Q: What chemical problem does this site on the nitrogen fixation protein from Pseudomonadota pose for an antibody?
Target: MKIGVTSQNLRTITGHASKARSFLMYEWTAEQAVQSVEPLELSMEMSIHAWDKRGDHPLLALDYLITGPCGKSFINQMKQYGVRVRTTDETDPLLAVQQLVAAVVPWAANPVRGA
Starting VH and VL: VH: QVQLPESGPRLVKPSETLSLTCSVSGESISNALNLWTWIRQHPGKGLEWIGNIAASGSTNYSPSLKTRLTISIDTSKNQFYLRLNSATAADTAVYYCARFSYKPPTKDYPPELTSVWGQGTTVTVSS VL: DIVMTQSPLSLPVTPGEPASISCRSSQSLVPNDENTFLDWYLQKPGQSPQLLIYLVDNRASGVPDRFSGSGSGTYFTLKISRVEAEDVGVYYCMQYLKNLMTFGQGTKVEIK

Backbone model:
Amino acid sequence: MKIGVTSQNLRTITGHASKARSFLMYEWTAEQAVQSVEPLELSMEMSIHAWDKRGDHPLLALDYLITGPCGKSFINQMKQYGVRVRTTDETDPLLAVQQLVAAVVPWAANPVRGA
Amino acid sequence: QVQLPESGPRLVKPSETLSLTCSVSGESISNALNLWTWIRQHPGKGLEWIGNIAASGSTNYSPSLKTRLTISIDTSKNQFYLRLNSATAADTAVYYCARFSYKPPTKDYPPELTSVWGQGTTVTVSS
Amino acid sequence: DIVMTQSPLSLPVTPGEPASISCRSSQSLVPNDENTFLDWYLQKPGQSPQLLIYLVDNRASGVPDRFSGSGSGTYFTLKISRVEAEDVGVYYCMQYLKNLMTFGQGTKVEIK
């Protein structure tokens, strides 16, 4: 399960996902839980707003995109590509990803106190 | 093939602890997508959920049994266990272990749930 | 606690005819992620339960297409388009929202 987080500063969750160029990237698997992977940086012409819709797009590899406030047109556009957009008031990217996983994977909702 | 044989004493005296083992074969008990579950069926009645345990060791218990109930997991033996303290005749039932597996959706795949059940073991609580 | 209520509790059927079983939950089963954690199980005489339908309307592997599920929120239905003799047994709905599982009381389907 591949999860992106809109983050223009690469530290907190930001909004304006259609114009955003910087994303924190995560993978969830049953074996490794949530793992941070290399962030995605888009060129200016590859923000969703600027994208000419020709060829492939790096954000289309995602299962989920977590973002601050964004427009409904962006949510609907990404849904057509199979990318599920979730908006949040949370500012911490990892916490937001963990909350998403808890909502999507029922048995993964357990407390974070591990050995 | 995944198999979940239940084992333990078939006769338990009132006030003693009902203890059962589910031995898992054909897959690892450590899979985070799996939920290891105890379910019972009283004579002539429907199915009753007892509780479950995730590979992490996190448990959920039926509210009606919670005060008497312990479910545990031993990943090195590929087993999980049921302990029900202070048994009464009302605990007489067929006990099943079951494995539920949930794959969350991806852009390429819809969500999928599967289950595997043991054959059940009858436990009688009688003096 | 979520209570699951099935109707009818006893369903005598004639082979070749349709059958319908309903299940109501005491509260909505719709989680934040669009999935509704509602399954249907069949326990044939002398056997362990087996999964028929998962997540409201998905047939489990090997389940014939005469079985279908539907519903949302608090009301769910299992339909058998043409009952066969091998379909006898007790049918259960089960919810598992937030890792707490609750079965309905069961519906006994038998040939009349």

A: It mixes two surfaces. Around target W107 lie V105, P106, A108 and A109, a nonpolar stretch that wants greasy or aromatic partners. Nearby sit charged D63, R84 and R86, along with backbone groups that can take hydrogen bonds. A binder has to cover the first without mishandling the second. Numbering runs sequentially along each chain, not by an antibody scheme. Everything here, poses and binding changes alike, is computed by a model from predicted interfaces, not measured.

Q: The first step joins two changes in the third VH loop, Y102L + T106S. What do the old residues do?

A: VH Y102 packs against target V105, P106 and W107, while VH T106 rests on target D63. Computed binding goes down with the pair, so the start remains the running best. Neither new side chain has a reliable predicted placement. Losing the tyrosine's aromatic ring may matter, but the step can't separate the two changes.

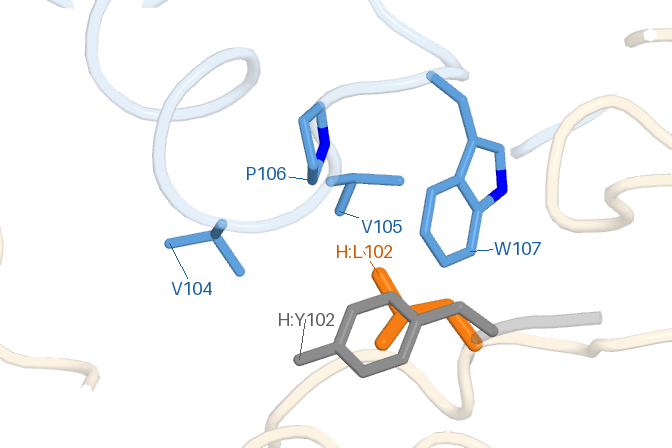
VH Y102L, with the old side chain in gray, the new one in orange and target V104, V105, P106 and W107 in blue. Throughout, dashed lines are the polar contacts of just the one model drawn; the description keeps to bonds found in a majority of the models.

Q: Next is VH L35V, in the first heavy loop. L35 lies against target W107. Does a smaller nonpolar residue do as well?

A: The change is predicted to be neutral, and it isn't carried forward. V35 still touches W107. VL M101 now packs there too, while VL D33 loses its contact with target V104. Both residues are nonpolar, which probably explains why so little shifts.

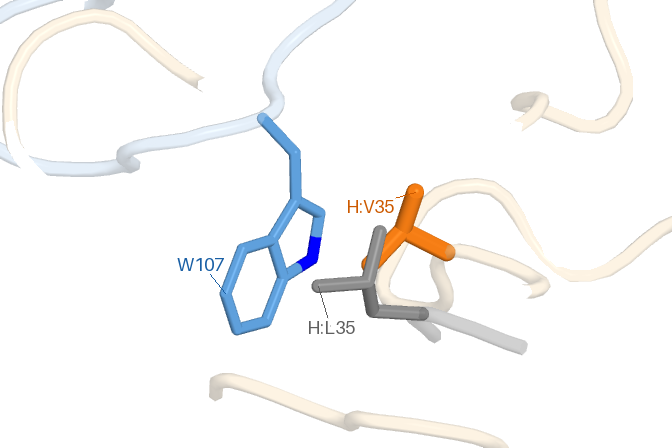
VH L35V beside target W107.

Q: Then A32L + A54I, both in VH. A32 packs on target A30, and A54, in the second loop, only grazes W107. What happens when both grow?

A: Together they rank better than the running best and are carried forward. L32 stays on A30, I54 still just grazes W107, and the backbone of VH T106 gains a hydrogen bond to target R84. Extra nonpolar surface is a plausible reason, though the gain can't be assigned to either change.

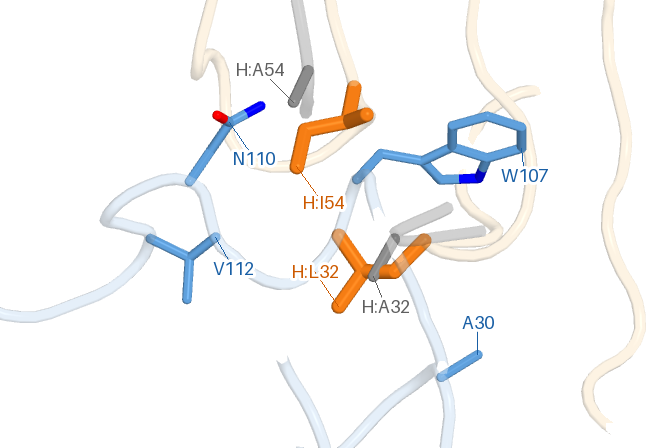
VH A32L + A54I, with target A30, W107, N110 and V112.

Q: VH L35V comes round again, now on the updated design. L35 still packs on target W107. Is the answer the same?

A: No. This time the change is predicted to be beneficial, and it joins the running best. V35 keeps W107, and VL M101 packs there as well. VL E34 forms a salt bridge with target R84, and the backbone of VL N99 hydrogen-bonds to W107. In exchange, VH L33 loses W28 and its backbone bond to W107, and VH T106 loses its bond to R84. The new salt bridge may help, but the contacts don't settle why the same change was neutral before.

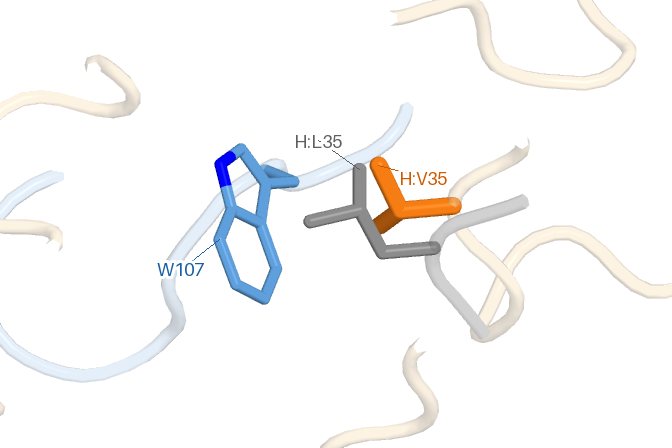
VH L35V in the updated design, beside target W107.

Q: The next step is VH L33D + I54V. Before it, L33 packs on target A30 and I54 on target A109. How does the pair fare?

A: It ranks worse, and the running best stands. D33 sits near target E31, which is also negative, and V54 has no steady contact. VH S58 gains a hydrogen bond to target N110, but the N99 backbone bond to W107 is lost. Like charges repelling each other is a likely cost, though the valine could share the blame.

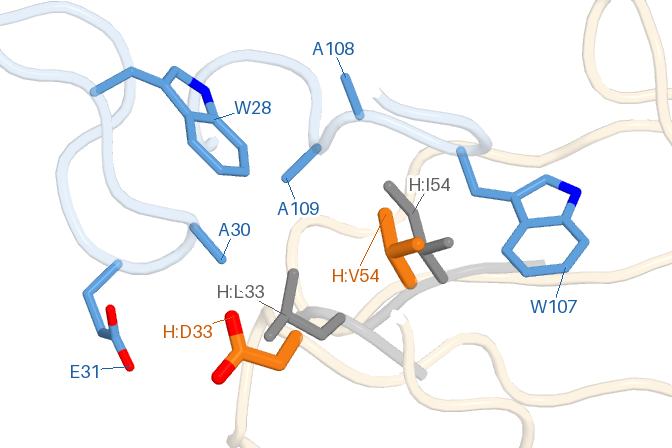
VH L33D + I54V, with target W28, A30, E31, W107, A108 and A109.

Q: In the third VL loop, N99L replaces a polar side chain with a greasy one. What is N99 doing?

A: It packs on target W107 and bonds to it twice, once through its own backbone and once from its side chain to W107's backbone. With leucine, computed binding goes down by a large margin, and the change is dropped. L99 has no dependable predicted placement. Its side chain can't form hydrogen bonds, which may be the main loss.

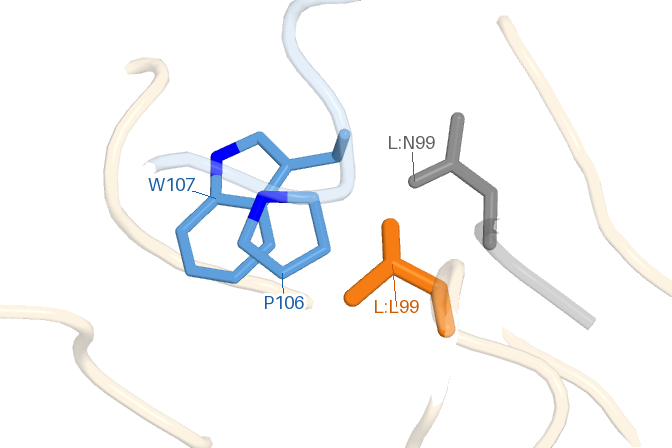
VL N99L, with target P106 and W107.

Q: VH K107G strips a side chain from the third heavy loop. K107 packs on target L60 and A61, and its backbone bonds to D63. Is the side chain needed?

A: The prediction says so: the change is deleterious, and the running best stays put. The model can't place G107 reliably. Glycine has neither the lysine's long chain nor its charge, so either could account for the drop.

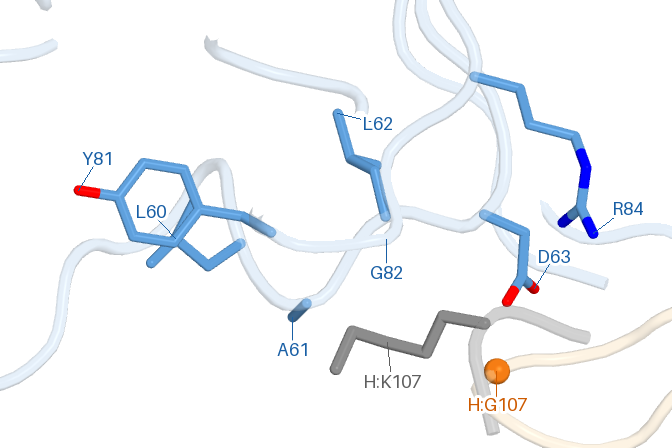
VH K107G laid onto the earlier pose, with target L60, A61, L62, D63, Y81, G82 and R84.

Q: VL N99 returns, this time as N99G. The asparagine still has its packing and both hydrogen bonds at target W107. What does glycine leave?

A: A design that ranks worse and isn't kept. G99 makes a backbone-to-backbone hydrogen bond with target P106, and VH L33 regains W28. That doesn't make up for the change, perhaps because glycine, like leucine, lacks the polar side chain that reached W107's backbone.

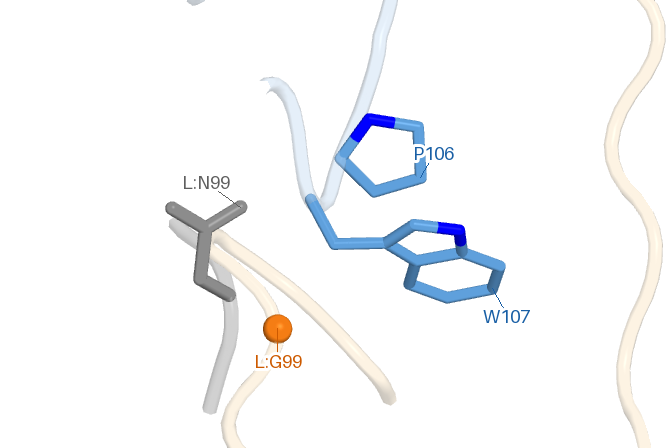
VL N99G, with target P106 and W107.

Q: VH S56T adds a little bulk in the second heavy loop, where S56 makes only faint contact with target A109. Does it register?

A: Hardly. It is predicted to be neutral, so the running best is unchanged. T56 touches A109 just as faintly, while VH K107 gains a hydrogen bond to the backbone of target Y81. Serine and threonine are both small and polar, so a similar result is unsurprising.

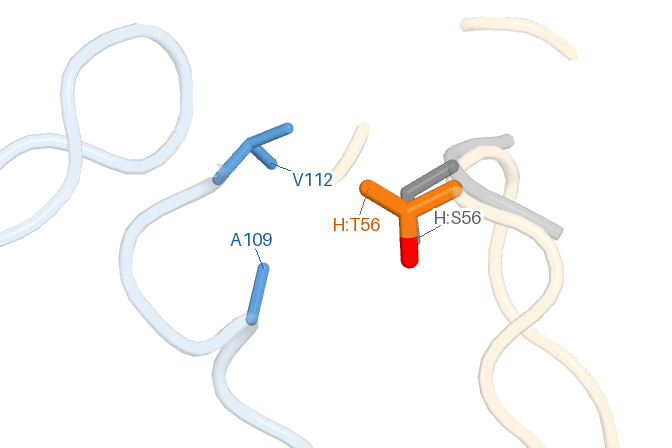
VH S56T, with target A109 and V112.

Q: VH Y102P revisits the tyrosine, which now packs on target V105 and P106. Can proline stand in?

A: Computed binding goes down sharply, and the change is rejected. P102 has no trustworthy modelled position. The missing aromatic ring is the likely reason, and the earlier step with leucine here fits that reading.

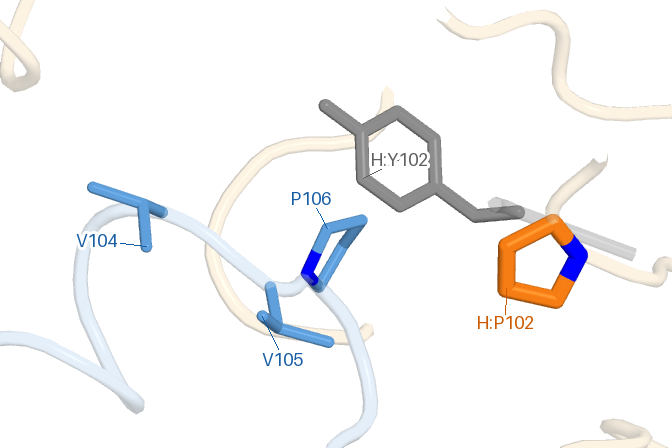
VH Y102P laid onto the earlier pose, with target V104, V105 and P106.

Q: VH P105W puts a large aromatic where P105 only brushes target M1, Y64 and R84. Is there room?

A: Apparently: the change ranks far better and becomes part of the running best. W105 packs on target D63, Y64 and R84. Its neighbor VH P104 now packs on M1, and VH K107 hydrogen-bonds to the backbones of L62 and Y81. A broad aromatic surface probably covers ground that proline left open.

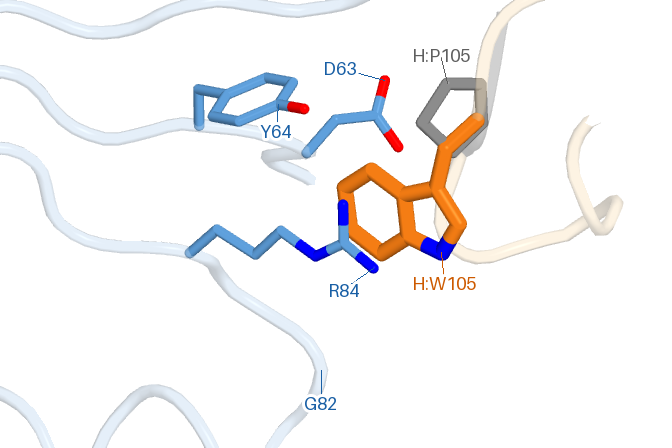
VH P105W, with target D63, Y64, G82 and R84.

Q: VH N52D swaps an amide for an acid of similar size. N52 barely reaches target W107. Does the charge matter?

A: It is predicted to be strongly deleterious, and the running best holds. D52 makes the same faint contact, and the VL N99 backbone bond to W107 disappears. The contacts explain little of so large a drop; a negative charge beside a mostly nonpolar ring may be part of it.

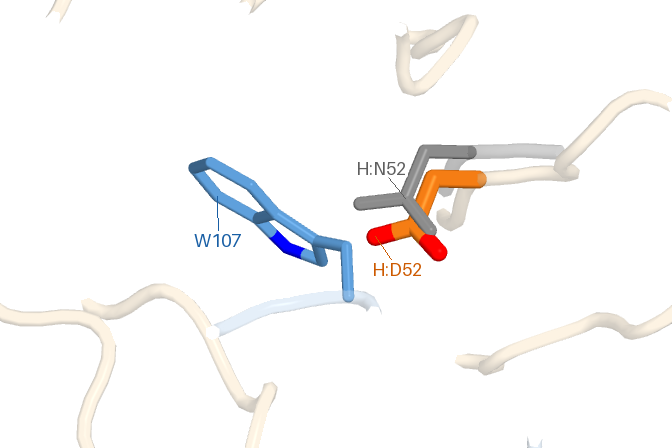
VH N52D, with target W107.

Q: VH I54V + T106S trims two side chains slightly. I54 packs on target A109 and T106 on D63. Is so small a trim tolerated?

A: Not in the model: the pair ranks far worse and isn't adopted. V54 leaves A109 for a faint touch on W107, and S106 only grazes D63. Less side-chain bulk may weaken both contacts, but the step can't say which change costs more.

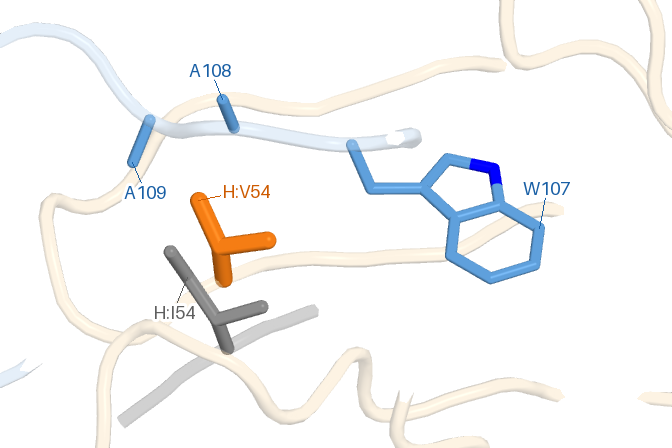
VH I54V, with target W107, A108 and A109.

Q: VH K107M keeps the length but drops the charge. K107 now bonds through its side chain to the backbones of target L60, L62 and Y81, bonds to D63 through its own backbone, and packs on G82. What survives?

A: M107 packs on L60 and A61 and keeps the backbone bond to D63, yet computed binding goes down steeply, and lysine stays. Methionine can't make the lysine's side-chain hydrogen bonds, which is the likeliest loss.

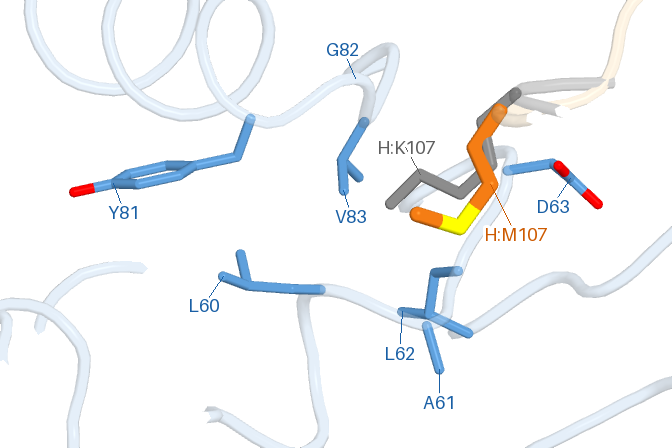
VH K107M, with target L60, A61, L62, D63, Y81, G82 and V83.

Q: Which design ends up on top?

A: The one carrying VH A32L, A54I, L35V and P105W. It is predicted to rank far better than the start.
Best design, VH and VL: VH: QVQLPESGPRLVKPSETLSLTCSVSGESISNLLNVWTWIRQHPGKGLEWIGNIIASGSTNYSPSLKTRLTISIDTSKNQFYLRLNSATAADTAVYYCARFSYKPWTKDYPPELTSVWGQGTTVTVSS VL: DIVMTQSPLSLPVTPGEPASISCRSSQSLVPNDENTFLDWYLQKPGQSPQLLIYLVDNRASGVPDRFSGSGSGTYFTLKISRVEAEDVGVYYCMQYLKNLMTFGQGTKVEIK

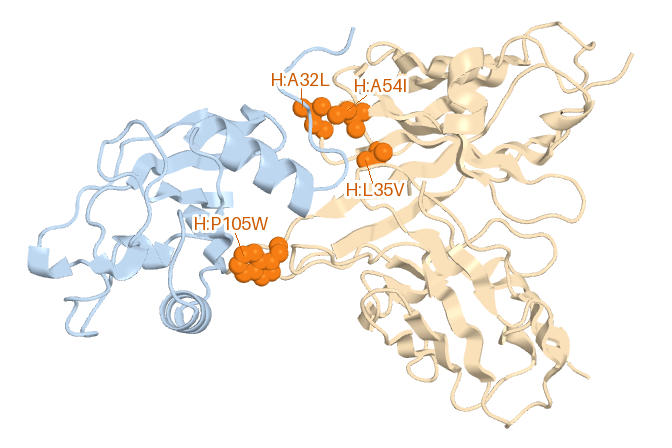
The whole complex, target in pale blue and binder in pale orange, with side chains that differ from the start as orange spheres.

Q: So what does this target want from a binder?

A: The predictions favor a nonpolar and aromatic cover over target W107 and its neighbors. VH Y102 should stay aromatic, since proline fails alone and leucine fails alongside T106S. VH 35 accepts leucine or valine, with valine's benefit depending on the rest of the design. At VH 105, a large aromatic suits the patch around D63, Y64 and R84. VH 107 needs a long side chain that can also hydrogen-bond, because glycine and methionine both lose. VL 99 needs asparagine's polar side chain more than grease or nothing.

Larger nonpolar residues at VH 32 and 54 look useful, but were only tested together. Trimming I54 or T106 is best avoided, though neither was trimmed alone. Avoid an acid at VH 52, and probably at VH 33, near target E31, where the evidence comes from a paired change. Whether any of these designs binds in reality remains unknown.